# Designing a minibinder for a DUF4412 domain-containing protein

Our target is a DUF4412 domain-containing protein from Flavobacterium.

Target sequence: MKKITLLLAALVLSATHSYAQIKVTKIKNKDKDHYIATVIGYPVTGVYSYVNQIEPITILNPDGTGIMQNEDLVKENIIWGIECTESGVPVFKEGFNSASYSFWYKKSDTAKSKSEDENEWILQSFSIHHDKMKMFISGERVKEYIE

Starting binder: QTREEKRAEKINRLIQLLKSRPGVNAEEFREMLKYYGGKSLSSDEELEQLMADLSMLLEDAEEEEEQQ

Here is the predicted structure of the unmutated complex.
């Protein structure tokens, strides 16, 4: 009885530890280290567009790739993540009725590597408005979500 | 026109829209402006957060007006 119970508990604990692991990527901006992840406990992936507009869009893919479209409507391939601790805990600040995170992205198609390329990561605000179930990139691009 | 100037115009437009809408929760709008008024609002992140919060207030006002 007890031996079987301990064995089953060990299997459950091992399984729970396995699925809890989050991929964390180290990035560098202006000689400072940051950590980013694509999983923060909310459905942040998908298509964001300017408020009340179809374009410009941003697409965030689960694998850390995406598309960023600016006002010239040219689509650029990006890599992206939300700032977290080295262990993968999301870093955020309180806003007015919202939580504000740090969104990092960088163009991924550059064949032109320069001395400033290591500082190409761009920081923007990412906010989650829990009562309204909406998320913003830079206060301009919005996506709804369902919990 | 710079990115900062475009953002300032969008924020001002949102504030003017909110002042004109009958569905705006006046208490919430006042508290939001008080919250952000205590900040320097010099960082891009703070301004982006303000813009997101103003957009949400406007959406709430539009929904309230449709239910009236």
């Amino acid at each position: 009885m007890k031996k079987i119970t301990l064995l089953l508990a060990a299997l459950v604990l091992s399984a729970t530890h396995s699925y809890a692991q989050i991929k964390v990527t180290k990035i560098k901006n202006k000689d400072k280290d940051h950590y980013i992840a694509t999983v923060i406990g909310y459905p942040v992936t998908g298509v964001y567009s300017y408020v009340n507009q179809i374009e410009p869009i941003t697409i965030l893919n689960p694998d850390g790739t995406g598309i960023m479209q600016n006002e010239d409507l040219v689509k650029e391939n990006i890599i992206w993540g939300i700032e977290c601790t080295e262990s993968g805990v999301p870093v955020f600040k309180e806003g007015f009725n919202s939580a504000s995170y740090s969104f990092w992205y960088k163009k991924s198609d550059t064949a032109k590597s320069k001395s400033e390329d290591e500082n190409e990561w761009i920081l923007q605000s990412f906010s989650i408005h829990h009562d309204k179930m909406k998320m913003f990139i830079s206060g301009e691009r919005v996506k709804e979500y369902i919990e | 026109q710079t990115r900062e100037e475009k953002r300032a115009e969008k924020i001002n437009r949102l504030i003017q829209l909110l002042k004109s809408r009958p569905g705006v929760n006046a208490e919430e709008f006042r508290e939001m402006l008080k919250y952000y008024g205590g900040k320097s609002l010099s960082s891009d992140e703070e301004l982006e957060q303000l813009m997101a919060d103003l957009s949400m207030l406007l959406e709430d006002a539009e929904e309230e007006e449709e239910q009236q």

The structures and effects we discuss are a model's predictions, plausible but never measured.

## Beside the target's Phe96 and Lys134

We begin in the binder's second helix with Glu31Tyr, and predicted affinity decreases. Glu31 rests against the target's Phe96. An aromatic neighbor might seem to suit that ring, but the model cannot place this variant reliably, so its contacts offer no explanation.

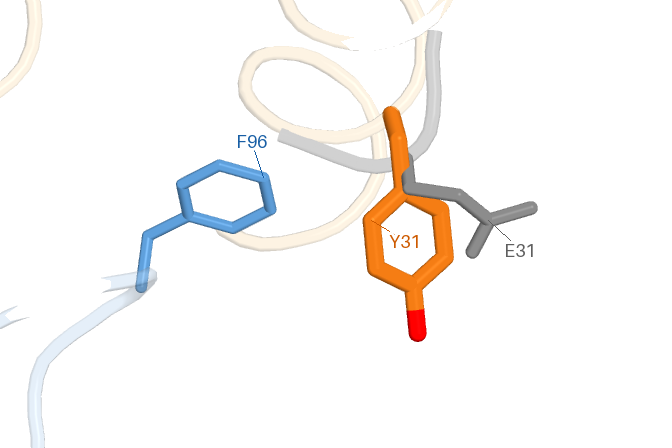
Glu31Tyr near target Phe96, with the old side chain gray, the new one orange and target residues blue. Throughout, dashed lines are the polar contacts of just the one model drawn; some don't hold up in repeat predictions, and the text doesn't count them.

Glu59Gln, in the third helix, presumably binds on par with the best design so far. Glutamine trades a salt bridge to target Lys134 for a hydrogen bond, touches target Val51, and removes a negative charge near target Glu144. Gains and losses may cancel, and Glu59 stays.

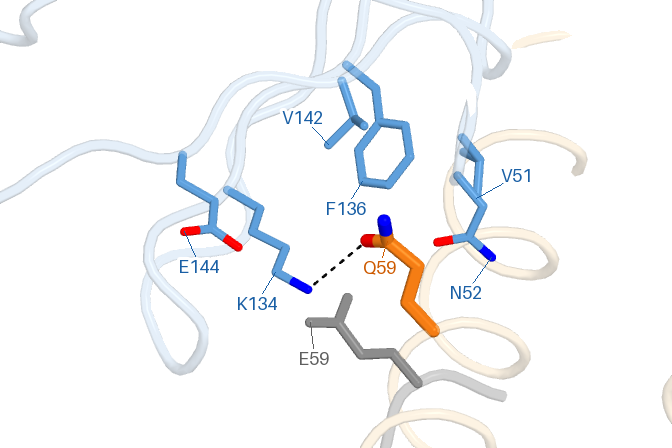
Glu59Gln with target Val51, Lys134 and Glu144.

With Glu31Gln, the binder is predicted to perform like the best design so far. Glutamine leans on target Phe96 just as glutamate does, suggesting that shape matters more here than charge. We keep Glu31.

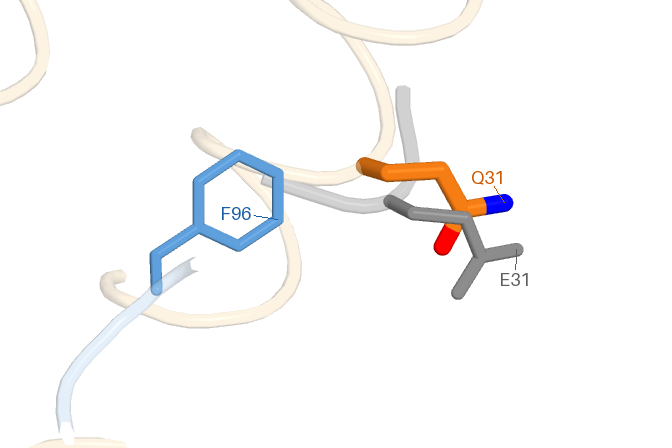
Glu31Gln beside target Phe96.

## The third helix and the region around target Glu140

As a result of Met51Ile, computed affinity falls. The binder's methionine lies across target Gly139 and Glu140, and the isoleucine variant has no dependable pose. A shorter, branched side chain may follow that surface less well.

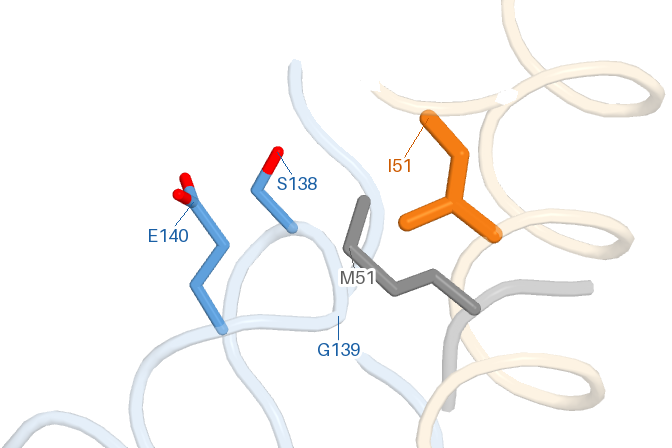
Met51Ile with target Ser138, Gly139 and Glu140.

Glu48Arg presumably makes a weaker binder than the best design so far. Glu48 hydrogen-bonds to the backbone of target Ser125 and nestles against that serine and Ser138. Arginine is longer and donates hydrogen bonds where glutamate accepts them. That could be the trouble, though the model settles on no clear arrangement.

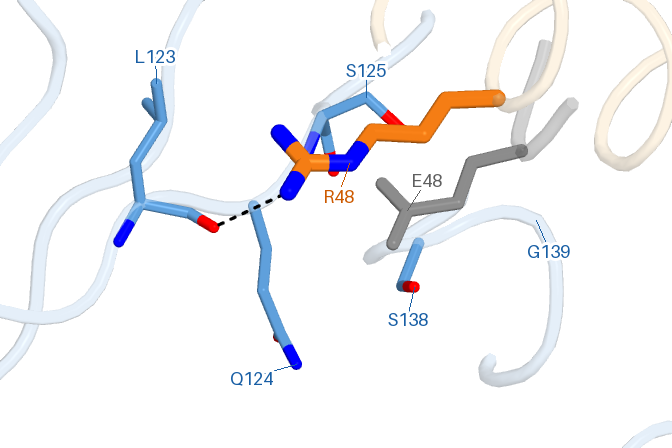
Glu48Arg with target Ser125 and Ser138.

Next we try Glu46Asp, and the modelled binder outperforms the best design so far. Glu46 has no lasting contact with the target, whereas aspartate forms a salt bridge with target Lys93. The shorter side chain may hold the same charge in a better place. Binder Tyr36 also gains a hydrogen bond to the backbone of target Phe96, while binder Glu59 stops packing against target Lys134. We carry Asp46 forward.

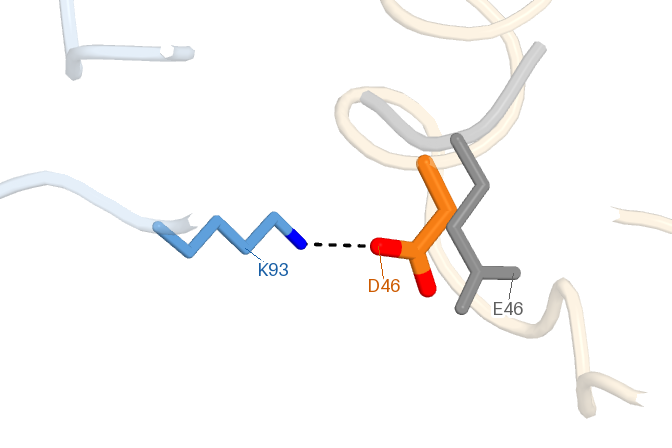
Glu46Asp with target Lys93.

With Ala52Glu, predicted affinity drops sharply. The binder's alanine sits against target Phe136, and with glutamate there the model finds no convincing complex. Probably a larger, polar side chain fits poorly beside that ring.

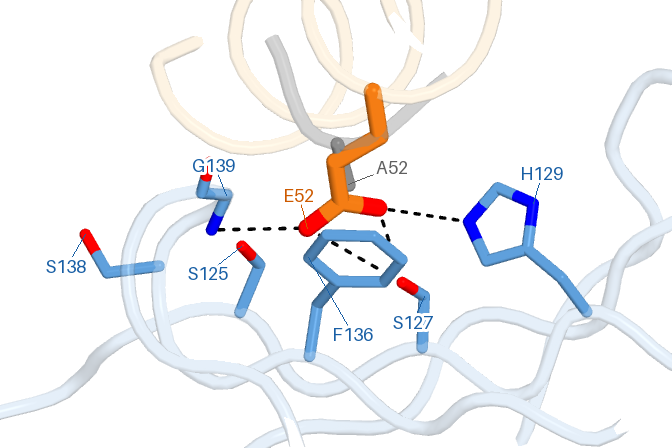
Ala52Glu among target Ser125, Ser127, Phe136 and Gly139.

Met51Gln is expected to leave the binder inferior to the best design so far. Glutamine still touches target Gly139 but no longer Glu140. Binder Arg7 picks up hydrogen bonds to target Ser138 and a salt bridge to Glu140, evidently without compensating. Taken with isoleucine, this suggests a preference for methionine's long, flexible, nonpolar chain.

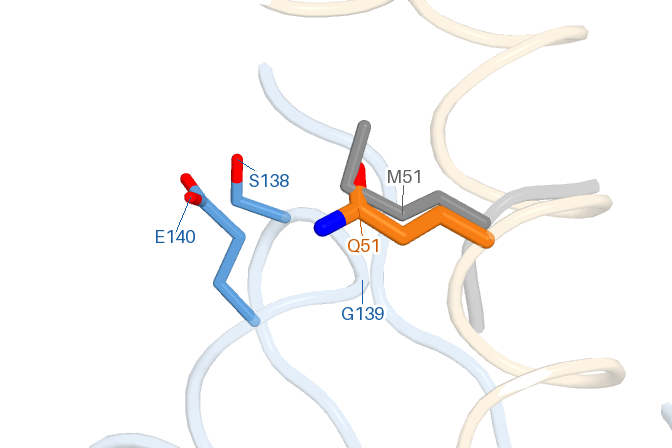
Met51Gln with target Ser138, Gly139 and Glu140.

We turn to Lys10Glu in the first helix, and the binder is predicted to underperform the best design so far by a wide margin. Lys10 forms salt bridges with target Glu71 and Glu140. Glutamate holds no steady contact, and binder Met51 loses touch with Glu140 too. This acidic patch most likely wants a positive partner.

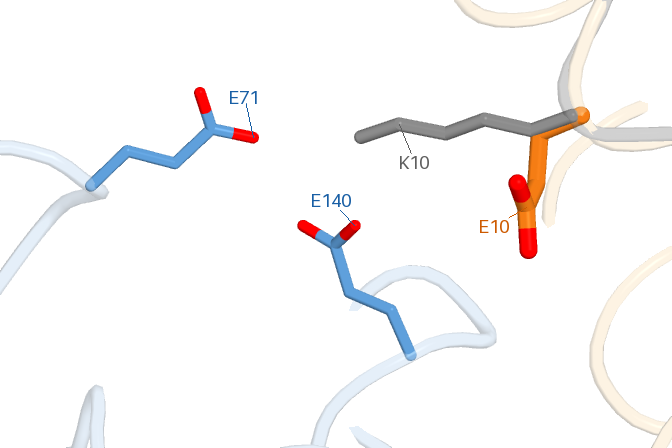
Lys10Glu with target Glu71 and Glu140.

Ala52Asn, back in the third helix, lowers computed affinity. Asparagine hydrogen-bonds to target Ser125 and touches Ser127, but gives up alanine's contact with Phe136. Farther away, binder Lys10 loses target Glu71, and binder Tyr36 loses its hydrogen bond to target Phe96. As with glutamate, a larger polar group seems to disturb the fit.

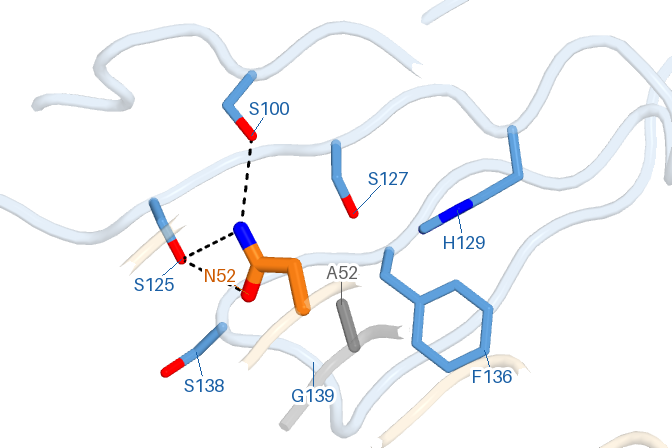
Ala52Asn with target Ser125, Ser127 and Phe136.

## Around the target's Phe136 and Phe96

In binding terms, Met56Phe presumably falls short of the best design so far. Both side chains contact target His129, Lys132, Lys134 and Phe136, so the partners alone do not explain the result. Perhaps a rigid ring adapts to this site less readily than methionine.

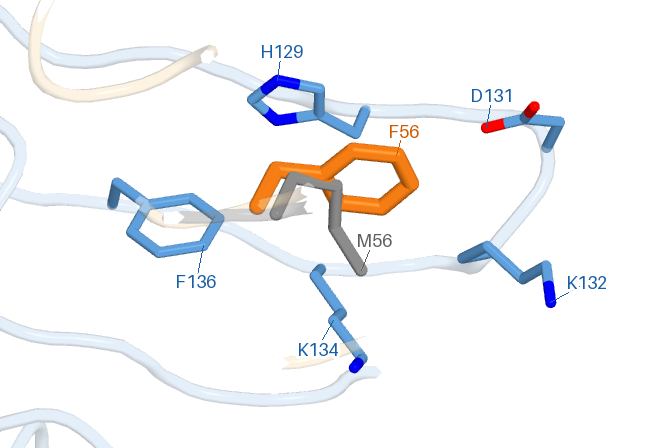
Met56Phe among target His129, Lys132, Lys134 and Phe136.

Now take Glu28Leu in the second helix, which is predicted to underperform the best design so far. Leucine touches target Phe96 as glutamate does, while binder Asp53 slips off that ring and binder Asp60 stops packing against target Lys132. The cause is unclear, but a more hydrophobic side chain brings no benefit here.

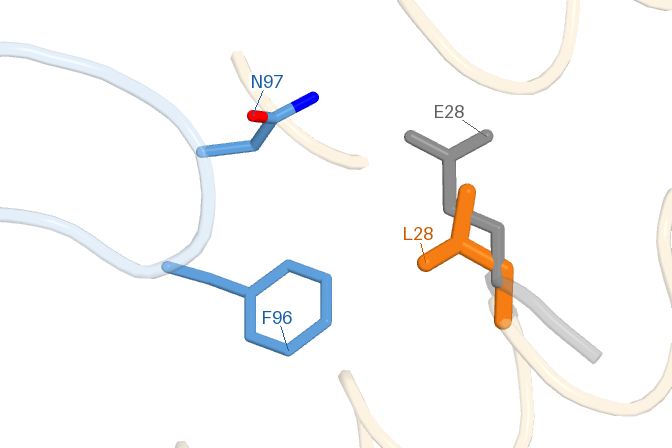
Glu28Leu with target Phe96 and Asn97.

As a result of Tyr35Phe, predicted affinity increases. Removing the hydroxyl costs a hydrogen bond to the backbone of target Glu94, yet the ring still lies against target Gly95 and Phe96. Binder Tyr36 loses its contacts with Phe96, while binder Lys10 gains packing against target Glu140. The ring seems to be what counts, and the hydroxyl may not repay the cost of shedding water. Phe35 joins Asp46 in the design.

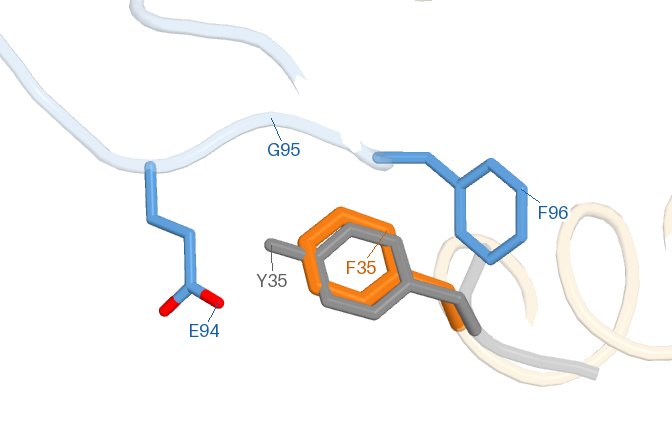
Tyr35Phe with target Glu94, Gly95 and Phe96.

Ala26Val, in the same helix, presumably leaves binding level with the best design so far. Neither residue makes steady contact with the target, which probably explains the indifference. Ala26 stays.

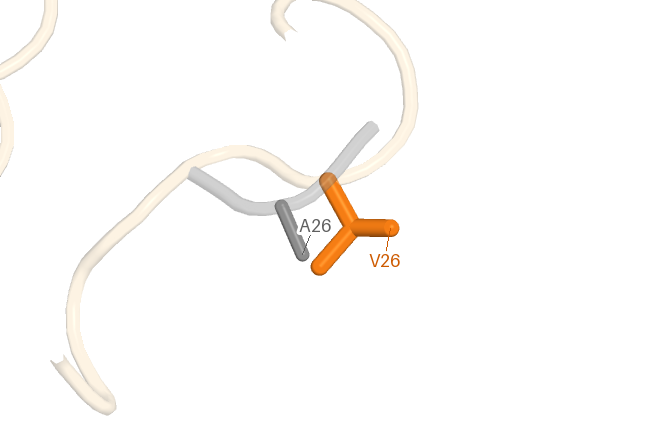
Ala26Val, with no target residue near enough to be drawn.

## The target's strands and neighboring loops

We assess Glu45Asp in the third helix, and the modelled binder falls far behind the best design so far. Glu45 lies against target Leu123. Aspartate abandons that contact for a salt bridge with target Lys93, already the partner of binder Asp46. The very substitution that helps next door hurts here, probably because glutamate's extra carbon is needed to reach the leucine.

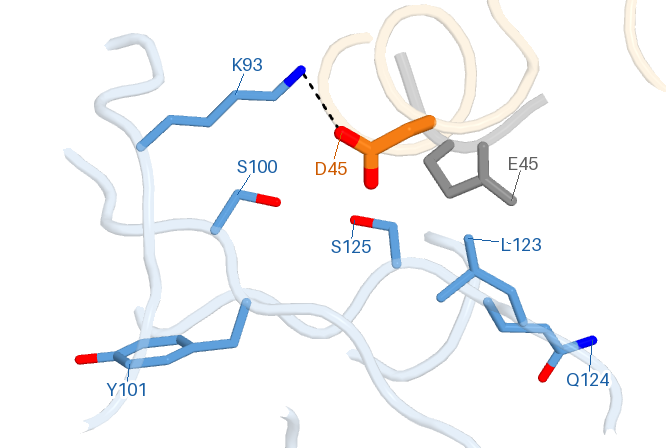
Glu45Asp with target Lys93 and Leu123.

With Gln49Asn, computed affinity rises. Glutamine hydrogen-bonds to the backbone of target Glu94 and touches Ser100; asparagine instead hydrogen-bonds to target Ser100 and Ser125. The shorter amide appears well matched to these serines. Some packing is lost elsewhere, including at target Glu140, but binder Tyr36 regains its hold on target Phe96, and binder Lys6 forms a salt bridge with target Glu71. We adopt Asn49.

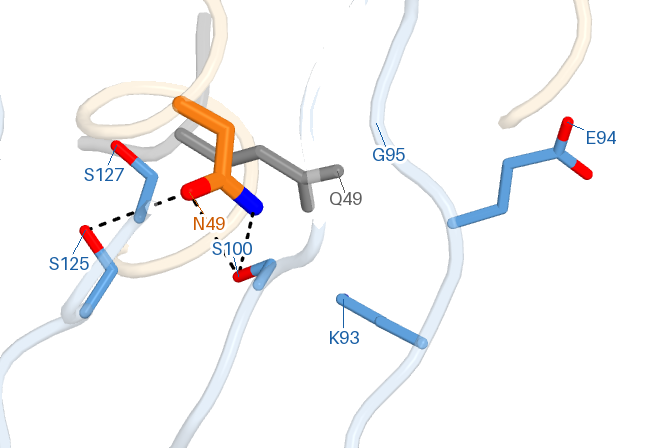
Gln49Asn with target Glu94, Ser100 and Ser125.

Met32Leu, in the second helix, presumably makes the binder a match for the best design so far. Either hydrophobic side chain covers target Phe96, although binder Asp53 loses a hydrogen bond to target His129. We retain Met32.

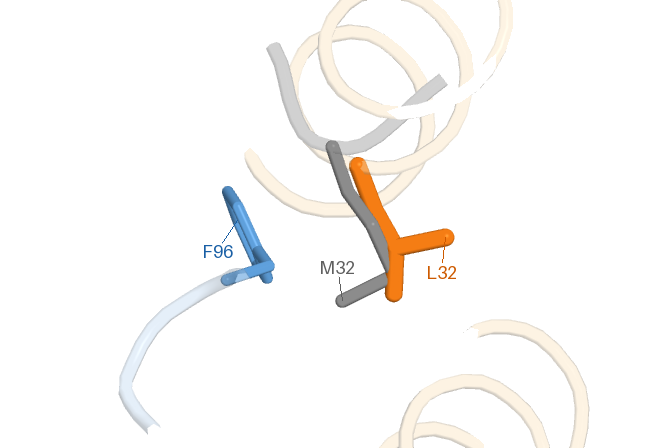
Met32Leu beside target Phe96.

Next comes Tyr36Ala, and the binder is predicted to do far worse than the best design so far. Tyrosine both presses against target Phe96 and hydrogen-bonds to its backbone; alanine does neither. Binder Lys6 and Lys10 also lose target Glu71, and binder Glu28 loses target Asn97. This large side chain may help seat the whole binder.

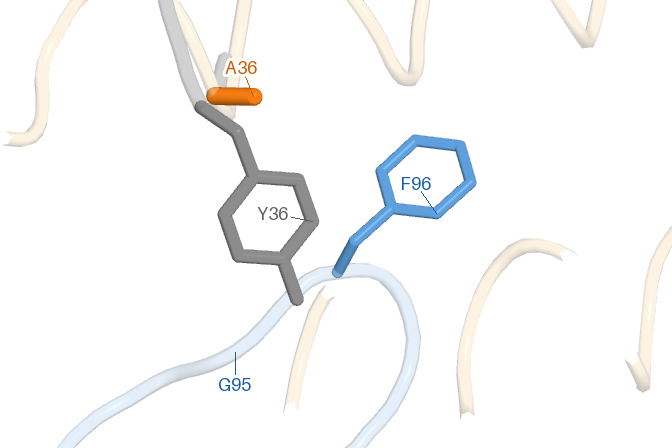
Tyr36Ala with target Gly95 and Phe96.

With Asp60Glu in the third helix, predicted affinity holds. Glutamate touches target Lys132 without aspartate's salt bridge and approaches the like charge of target Asp131, while binder Lys10 loses target Glu71. The contacts look poorer than the outcome, so this position may be forgiving. Asp60 stays.

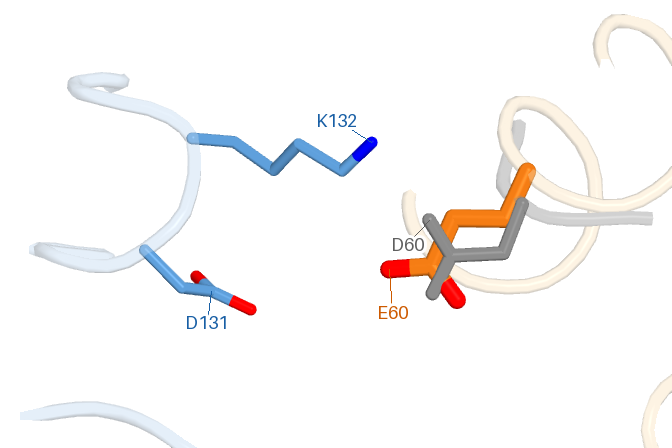
Asp60Glu with target Asp131 and Lys132.

## What this target wants

The best design overall combines Glu46Asp, Tyr35Phe and Gln49Asn. It is predicted to bind far better than the starting design, and the model is confident in its interface.

Final binder: QTREEKRAEKINRLIQLLKSRPGVNAEEFREMLKFYGGKSLSSDEDLENLMADLSMLLEDAEEEEEQQ

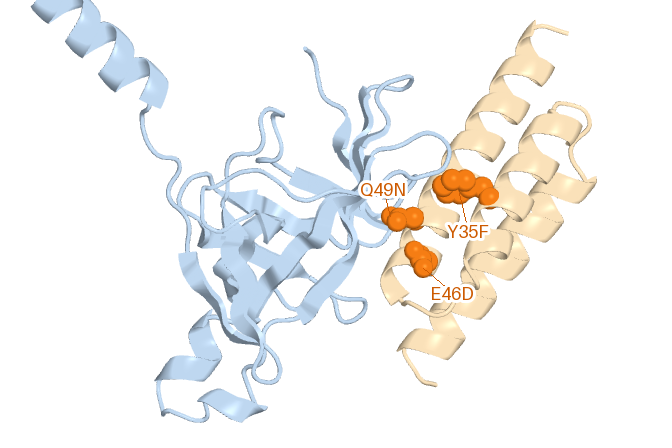
The final complex, with the target pale blue, the binder pale orange and side chains that differ from the start as orange spheres.

Around the target's Phe96 loop, the predictions favor aromatic rings at binder positions 35 and 36: phenylalanine at the first and tyrosine at the second. Methionine or leucine serves at 32, glutamate or glutamine at 31, and glutamate is preferred to leucine at 28.

Along the third helix, they favor carefully matched lengths. Binder Glu45 reaches target Leu123, Asp46 pairs with target Lys93, Glu48 bonds to target Ser125, and Asn49 links target Ser100 and Ser125. Against target Gly139 and Phe136, they favor a small alanine at binder position 52, with flexible methionines at 51 and 56. The target's Glu71 and Glu140 call for a positive residue at binder position 10, while binder positions 26, 59 and 60 tolerate the conservative changes tried.

In the binder, the predictions argue against reversing the charge at 10 or 48, shortening 45, putting larger polar groups at 52, stripping the ring from 36, adding one at 31 or 56, and replacing Met51 with a branched or polar residue. A new hydrogen bond or salt bridge is no guarantee of better predicted binding, especially when existing packing is given up for it.